# Fitting a minibinder to a Bet v I/major latex protein domain

A binder at this site had to cover greasy side chains without stranding the polar groups among them. The target, a Bet v I/Major latex protein domain-containing protein from commelinids, presented hydrophobic residues such as Leu37, Phe58, Phe94, Leu97 and Leu136 alongside Asn133, Arg140 and exposed loop backbone. Burying the former releases water favorably, while burying the latter costs energy unless they find partners.

Every structure and every effect on binding described here came from computation, not experiment.

Target sequence: MGTTWHELETDLPAADLWEVYGGLLVGQLVTQLLPQLFSKVEVLDGDGDVSTALLVTFAPAPGTDASSGSCKDKFIKIDNENYVKESEVIEGGFLDLGFRKYLVRFEIIRKEDKTSIIRSTVEYEVDEEHISNASLVSTRVFASIAEATVNYIKDQKSSRQAPEQSSDEQAPTPEK

Starting 65-residue binder: EEEEEEEVEEVAEVVKSFLKNVEILEIRKLDDPDGFNLYKVILRDKNGKIKKAYLRFGMPQFYVR

This is the structural model for those sequences.
Amino acid sequence: MGTTWHELETDLPAADLWEVYGGLLVGQLVTQLLPQLFSKVEVLDGDGDVSTALLVTFAPAPGTDASSGSCKDKFIKIDNENYVKESEVIEGGFLDLGFRKYLVRFEIIRKEDKTSIIRSTVEYEVDEEHISNASLVSTRVFASIAEATVNYIKDQKSSRQAPEQSSDEQAPTPEK
Amino acid sequence: EEEEEEEVEEVAEVVKSFLKNVEILEIRKLDDPDGFNLYKVILRDKNGKIKKAYLRFGMPQFYVR
């Protein structure tokens, strides 16, 4: 049993962050904002509520001839009142690396009207014969997602001077 | 130096947890512009064949060719 976490303090309202984190949007954005880490995110089932399943395909590591890998994530908790979301790997990913459990909890914590914290927690269990593999767990990817999300929201606010002409903005396809 | 040697030992332990009867010939840290710790491992398998493995700490990315 292990746990590790990262917090990012932001000058953004919690509700703005939850609009990205609370449903399918953050998964749609990571391939645009972090294409060097995430090649594709597909909705396998669900509409963003509990039991939604995603297929996440990672980008190949830079400068390698390695193939990309994938994992399936399932939303196991969506708490819109307290801004808490939990997602668990159910196939592939860290489960292929000797882990019995890999769960991520995202929490948006309101500090003031215009300030908040993004907390990303990883809870994991490693098979006893692979216990050294716990060293593979890191919050760096979630720190990158948090920073990219903050920048995305700030860019959206700055770009509102020409709202309907913003052709660089992708129309997300929330449908499966 | 000392920190890098400890990381190399961790890489070797992870590789050996998955690959039995292998000889690690070289471990080299690769440049990862996203700040992850990325390693290339050259190893000899039980049949004497040379293989490459890649391990990226922080991502579920461990590949053997």

Each candidate was made from the incumbent, the best design so far, and compared with it. Edits always name binder positions.

## 1. G58D

The binder's Gly58, in a loop, made a backbone-to-backbone hydrogen bond with target Leu136. With G58D, the binder was predicted to rank far below the incumbent. No reliable pose emerged, leaving no new contacts to inspect. A charged side chain may have been hard to accommodate where the two backbones met.

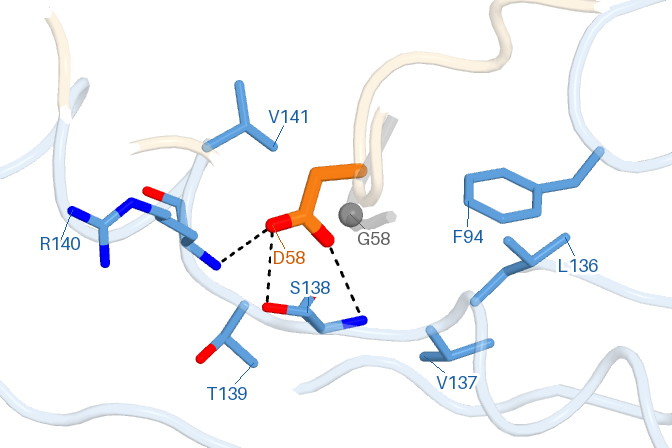
G58D near target Leu136, Ser138 and Arg140, with the old side chain gray, the new one orange and target residues blue, as in all close-ups. Throughout, dashed lines are the polar contacts of just the one model drawn; a bond that most other predictions lack is treated as absent in the text.

## 2. D32E

The binder's loop residue Asp32 rested against target Pro62. Predicted affinity for the D32E variant went down. Glutamate kept both the charge and the contact with that proline, so the contacts did not explain the loss.

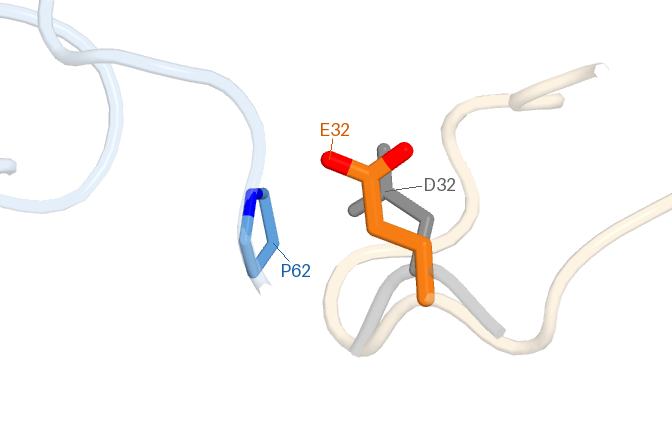
D32E beside target Pro62.

## 3. Y54S

Tyr54, on the binder's third strand, lay against target Thr64. Y54S likely left complex formation unaffected. The serine only grazed target Thr64 and Ala66, while binder Asp34 gained a backbone hydrogen bond to target Arg140. Either the ring contributed little or the new bond offset its removal.

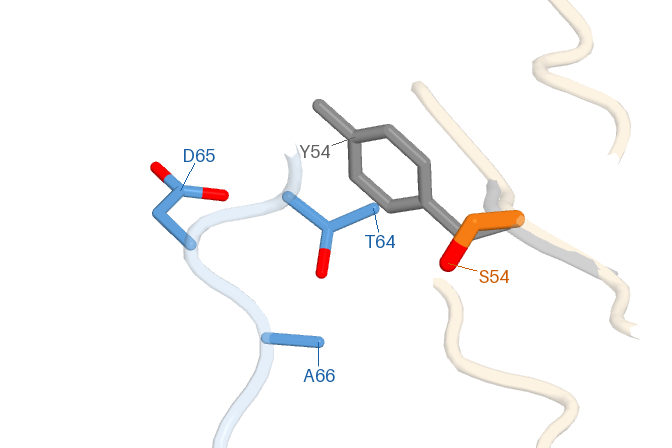
Y54S with target Thr64, Asp65 and Ala66.

## 4. P60V

The binder's loop residue Pro60 nestled against target Phe58, Gly93 and Phe94. The P60V change seemed to hurt predicted binding. Valine kept those partners, and binder Tyr54 and Met59 even picked up target Ala66 and Leu37, respectively. Proline's ring restricts the backbone, so its value may have lain in holding the loop's shape.

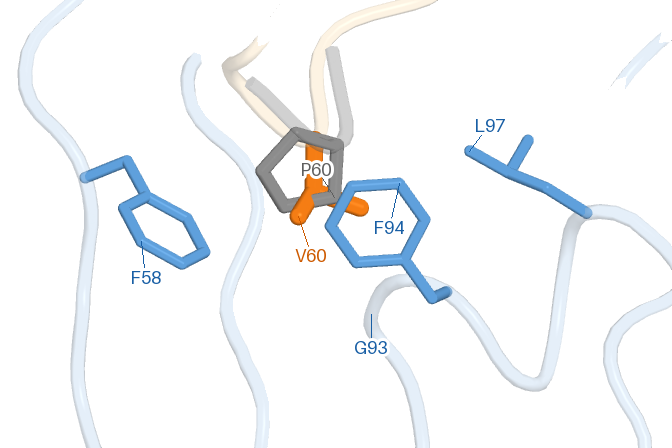
P60V among target Phe58, Gly93, Phe94 and Leu97.

## 5. E10D

Glu10, on the binder's helix, only brushed target Ser135. With E10D, the binder likely ranked alongside the incumbent. The shorter aspartate settled against that serine, but a modest contact between polar side chains was probably worth little.

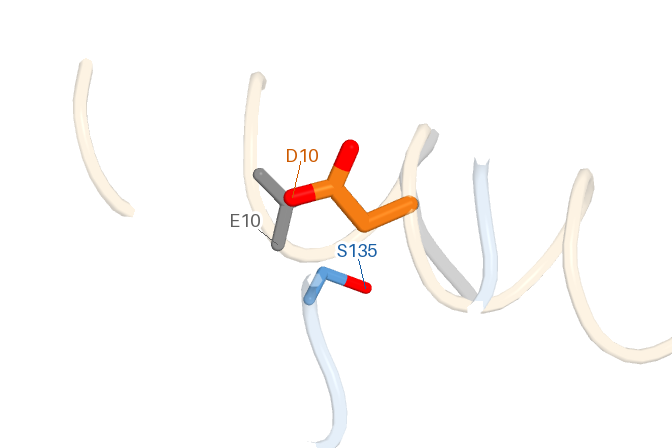
E10D next to target Ser135.

## 6. L30M

The binder's loop residue Leu30 made glancing contact with target Thr64. Predicted affinity for the L30M variant stayed about the same. Methionine reached far enough to pack against the threonine, though this apparently buried too little extra surface to matter.

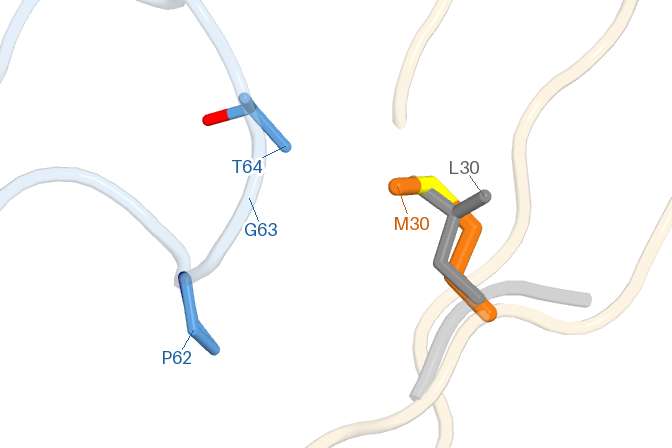
L30M near target Pro62, Gly63 and Thr64.

## 7. Y63F

Tyr63, on the binder's fourth strand, lay along target Ala66, Ser67 and Ser68 and hydrogen-bonded to the Ser67 backbone. Y63F was predicted to leave complex formation essentially unaffected. Phenylalanine kept the packing and lost the bond. A hydroxyl that can bond equally well to water often adds little, which may have been the case here.

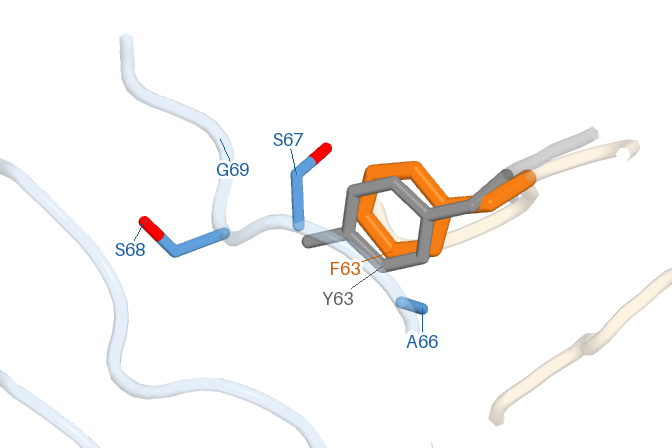
Y63F along target Ala66, Ser67, Ser68 and Gly69.

## 8. V14E + S17N + L38M + F57A

On the binder's helix, Val14 touched target Asn133, and Ser17 hydrogen-bonded to target His130 and Asn133. The binder's strand residue Leu38 met target Ala61 and Pro62, and its loop residue Phe57 covered target Ser135 and Leu136.

The combined change seemed to hurt predicted binding badly, and the complex could not be modelled with confidence. Adding a charge at position 14 and removing the ring at 57 were plausible causes, but no edit was isolated.

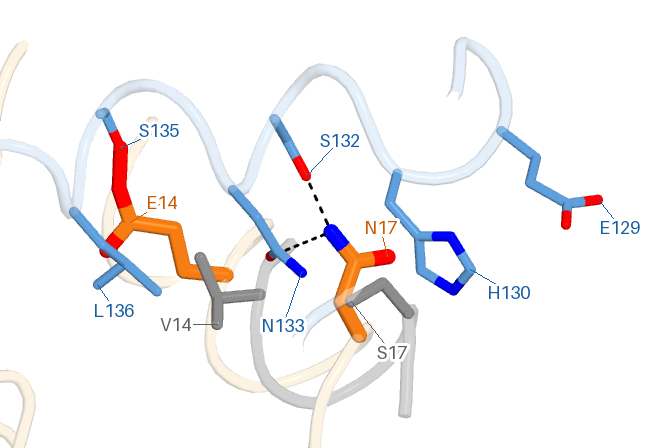
V14E and S17N near target His130, Ser132, Asn133 and Leu136.

## 9. S17L + F18I + F36Y + M59V

Binder Ser17 bonded to target His130 and Asn133, and neighboring Phe18 leaned on both and on target Leu97. In the binder's loops, Phe36 touched target Leu37, Arg140 and Val141, and Met59 touched target Phe58 and Val141.

With these edits, the binder likely ranked far below the incumbent, and its placement was uncertain. Losing the serine hydroxyl or introducing stiff, beta-branched side chains might have spoiled the fit, though the blame could not be assigned.

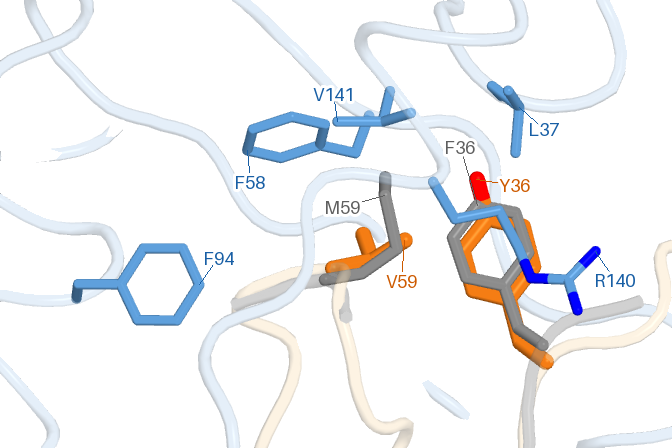
F36Y and M59V near target Leu37, Phe58, Arg140 and Val141.

## 10. P33E + K40L + F57N + Q61I

Binder Pro33 sat against target Pro62, while Lys40, on the second strand, had no lasting target contact. Binder Phe57 covered target Ser135 and Leu136, and Gln61, on the fourth strand, hydrogen-bonded to the backbone of target Ala59.

Predicted affinity for this variant fell steeply. Neither Glu33 nor Leu40 held the target, Asn57 only skimmed target Leu136 and Ser138, and Ile61 traded the hydrogen bond for packing on target Phe58. Binder Glu10 gained target Ser135, but binder Asp32, Leu55 and Arg56 lost target Pro62, Leu136 and Ala61, respectively. The interface appeared to loosen in several places, with no single edit clearly responsible.

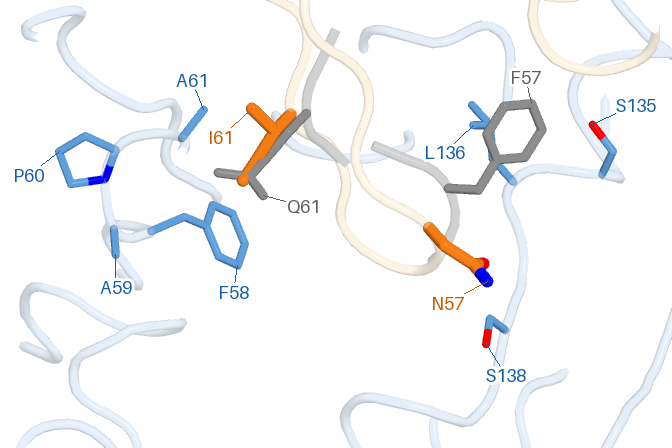
Q61I and F57N with target Phe58, Ala59, Leu136 and Ser138.

## 11. F18M

Phe18, on the binder's helix, pressed against target Leu97, His130 and Asn133. F18M likely favored complex formation, and this candidate became the incumbent.

Methionine kept only the leucine contact, while binder Glu13 gained a backbone hydrogen bond to target Ser132. A slimmer, flexible side chain may have let the helix seat more comfortably while still covering the hydrophobic partner.

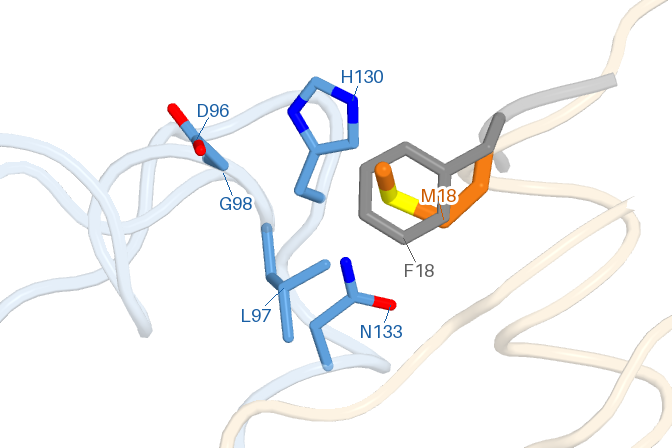
F18M near target Leu97, His130 and Asn133.

## 12. G58D

In the incumbent carrying Met18, binder Gly58 still shared a backbone hydrogen bond with target Leu136. The G58D change seemed to hurt predicted binding severely.

Aspartate kept that bond, packed against and hydrogen-bonded to target Ser138, and formed a salt bridge with target Arg140. Binder Met59 gained target Leu37, while binder Pro60 exchanged target Phe58 for Leu97. The attractive new bonds may not have repaid the cost of stripping water from a carboxylate or adjusting the loop.

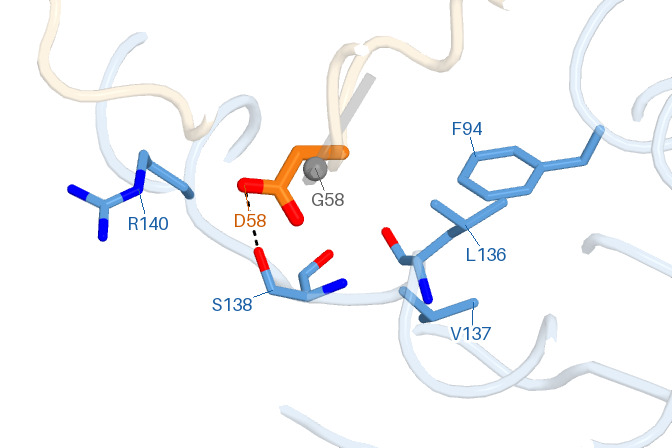
G58D with target Leu136, Ser138 and Arg140.

## 13. V14S + D32M + D34M + Y54L

Binder Val14 now touched target Asn133 and Leu136. Binder Asp32 met target Pro62, Asp34 bonded to target Gln36 and packed against it and Leu37, and Tyr54 lay on target Thr64.

With these edits, the binder was predicted to rank far below the incumbent, and no trustworthy pose was found. Since position 54 had tolerated serine, suspicion fell more on the lost hydrophobic contact at 14 or the altered loop, without separating them.

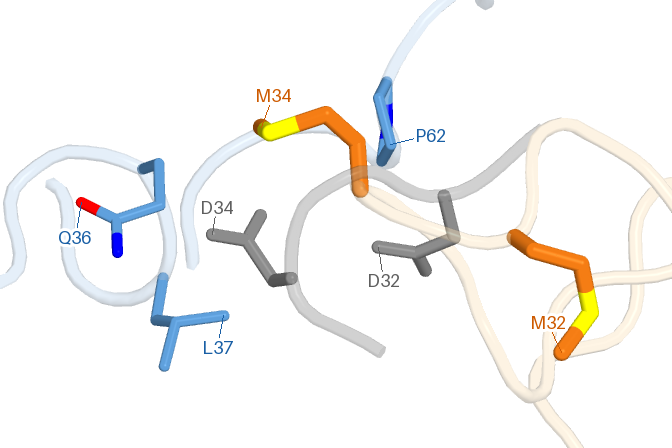
D34M and D32M, overlaid on the incumbent's pose, near target Gln36, Leu37 and Pro62.

## 14. E10A + R56Y + P60N + Q61E

Binder Glu10 touched target Ser135, and Arg56, on the third strand, touched target Ala61. Binder Pro60 sat against target Phe58, Gly93 and Phe94, and Gln61 bonded to the backbone of target Ala59.

Predicted affinity for this variant dropped sharply, leaving no dependable pose. Asparagine would bring a polar group to an aromatic patch, and glutamate cannot donate a side-chain hydrogen bond as glutamine does. Either might have contributed, but neither was tested alone.

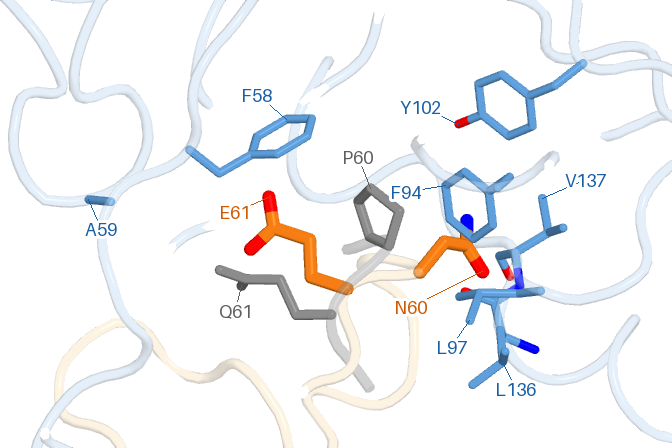
P60N and Q61E, overlaid on the incumbent's pose, near target Phe58, Ala59, Phe94 and Leu97.

## 15. E13A + D34A + L38Y + M59F

On the binder's helix, Glu13 made a backbone hydrogen bond to target Ser132. Binder Asp34 engaged target Gln36 and Leu37, Leu38 met target Ala61 and Pro62, and Met59 touched target Phe58 and Val141. Together, the edits likely favored complex formation, and all were carried into the new incumbent.

Binder Phe59 now spanned target Leu37, Phe38, Phe58 and Val141. Tyr38 kept the leucine's packing and added a hydrogen bond to the target Pro62 backbone, and binder Gln61 gained one to the target Ser68 backbone. Ala13 only grazed target Ser132, and Ala34 retained just target Leu37. Binder Asp32 and Arg56 lost their packing, and binder Arg65 lost a salt bridge to target Asp65. Fuller hydrophobic burial and new backbone partners plausibly outweighed the losses, though credit belonged to the whole set.

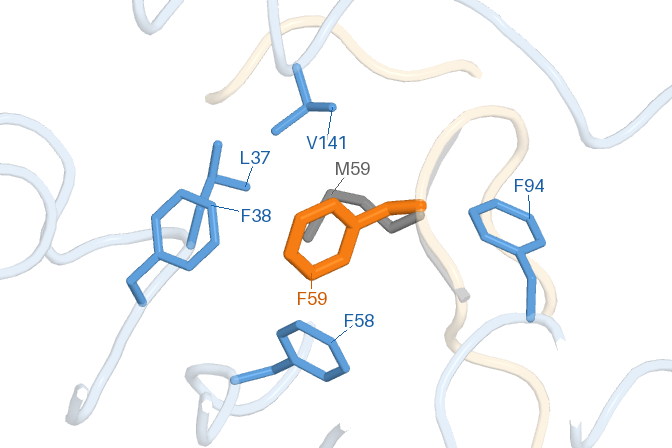
M59F among target Leu37, Phe38, Phe58, Phe94 and Val141.

## 16. G58D

Binder Gly58, now next to Phe59, retained its backbone bond to target Leu136. The G58D change seemed to hurt predicted binding greatly. Aspartate again preserved that bond, hydrogen-bonded to target Ser138 and paired with target Arg140, packing against both. Large losses in three backgrounds suggested a problem intrinsic to the position, perhaps a need for glycine's small size or backbone freedom.

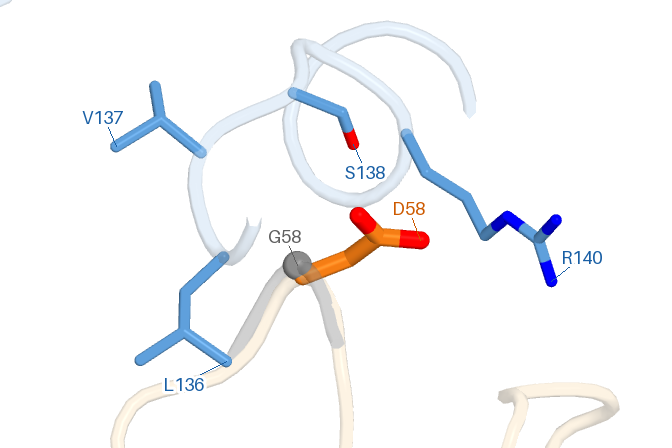
G58D beside target Leu136, Val137, Ser138 and Arg140.

## 17. V8I

Val8, on the binder's helix, made no persistent contact with the target. With V8I, the binder likely ranked level with the incumbent. Isoleucine also stayed clear of the target, as expected for a conservative edit away from the interface.

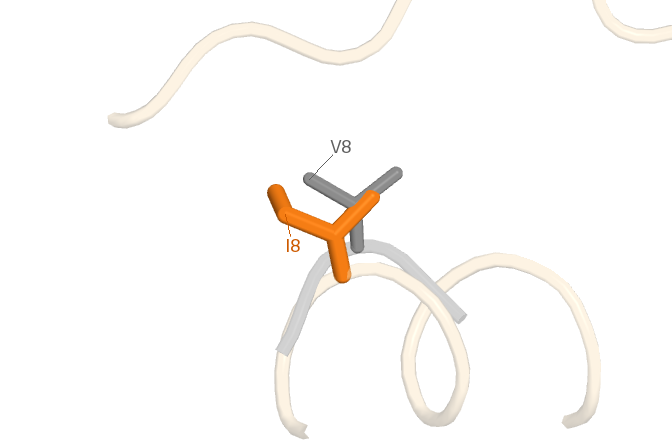
V8I, with no target residue close enough to be drawn.

## 18. F57M

The binder's loop residue Phe57 covered target Ser135 and Leu136. Predicted affinity for the F57M variant was essentially unchanged. Methionine kept both contacts, suggesting that nonpolar bulk sufficed without a ring. This fitted the large losses in candidates with alanine or asparagine here, although those carried other edits.

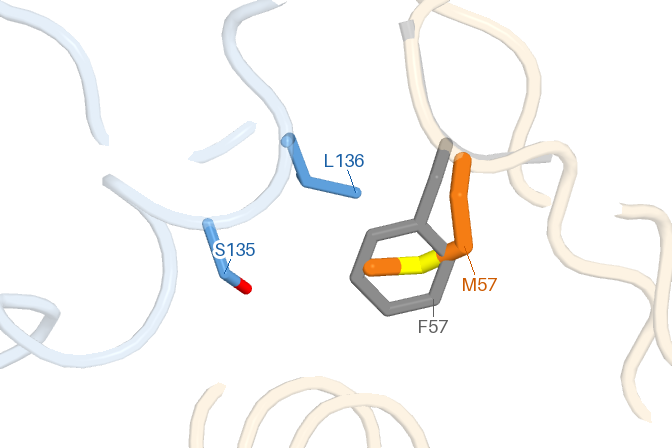
F57M against target Ser135 and Leu136.

## The final design

Candidate 15 was the best overall, carrying E13A + F18M + D34A + L38Y + M59F. It was predicted to bind far better than the starting design, with a confidently modelled interface.

Final sequence: EEEEEEEVEEVAAVVKSMLKNVEILEIRKLDDPAGFNYYKVILRDKNGKIKKAYLRFGFPQFYVR

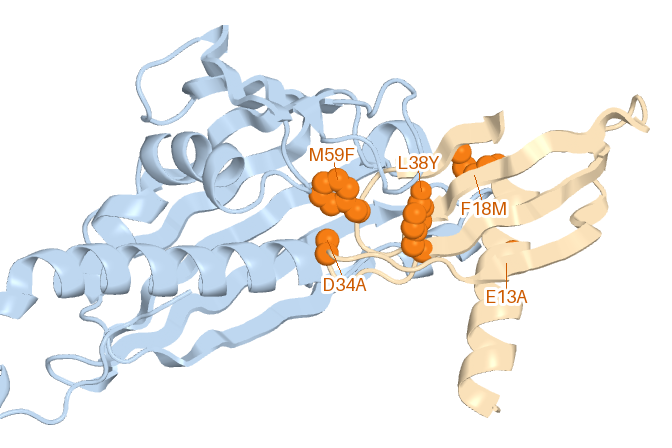
The whole final complex, with the target pale blue, the binder pale orange and side chains that differ from the start as orange spheres.

## What this target wants from a binder

The predictions favored an interface centered on the binder's loop at positions 57 to 60. That meant a large nonpolar residue at 57 over target Leu136, glycine at 58 for the backbone approach, and proline at 60 against target Phe58 and Phe94. Phenylalanine at 59, reaching target Leu37, Phe38, Phe58 and Val141, was favored as part of a set that included tyrosine at 38 and alanines at 13 and 34.

On the binder's helix, methionine at 18 was preferred to phenylalanine against target Leu97. The best model also kept nonpolar contacts from binder Val14, Pro33, Phe36, Leu55 and Phe62, and hydrogen bonds from binder Ser17, Gly35 and Gln61, although none was tested singly. Binder positions 8, 10, 30, 54 and 63 tolerated the single edits tried.

The predictions argued against aspartate at 58 despite its salt bridge, valine at 60, glutamate at 32 and most attempts to replace several contacting residues at once. They favored a comfortable fit around the target's hydrophobic residues over simply accumulating contacts.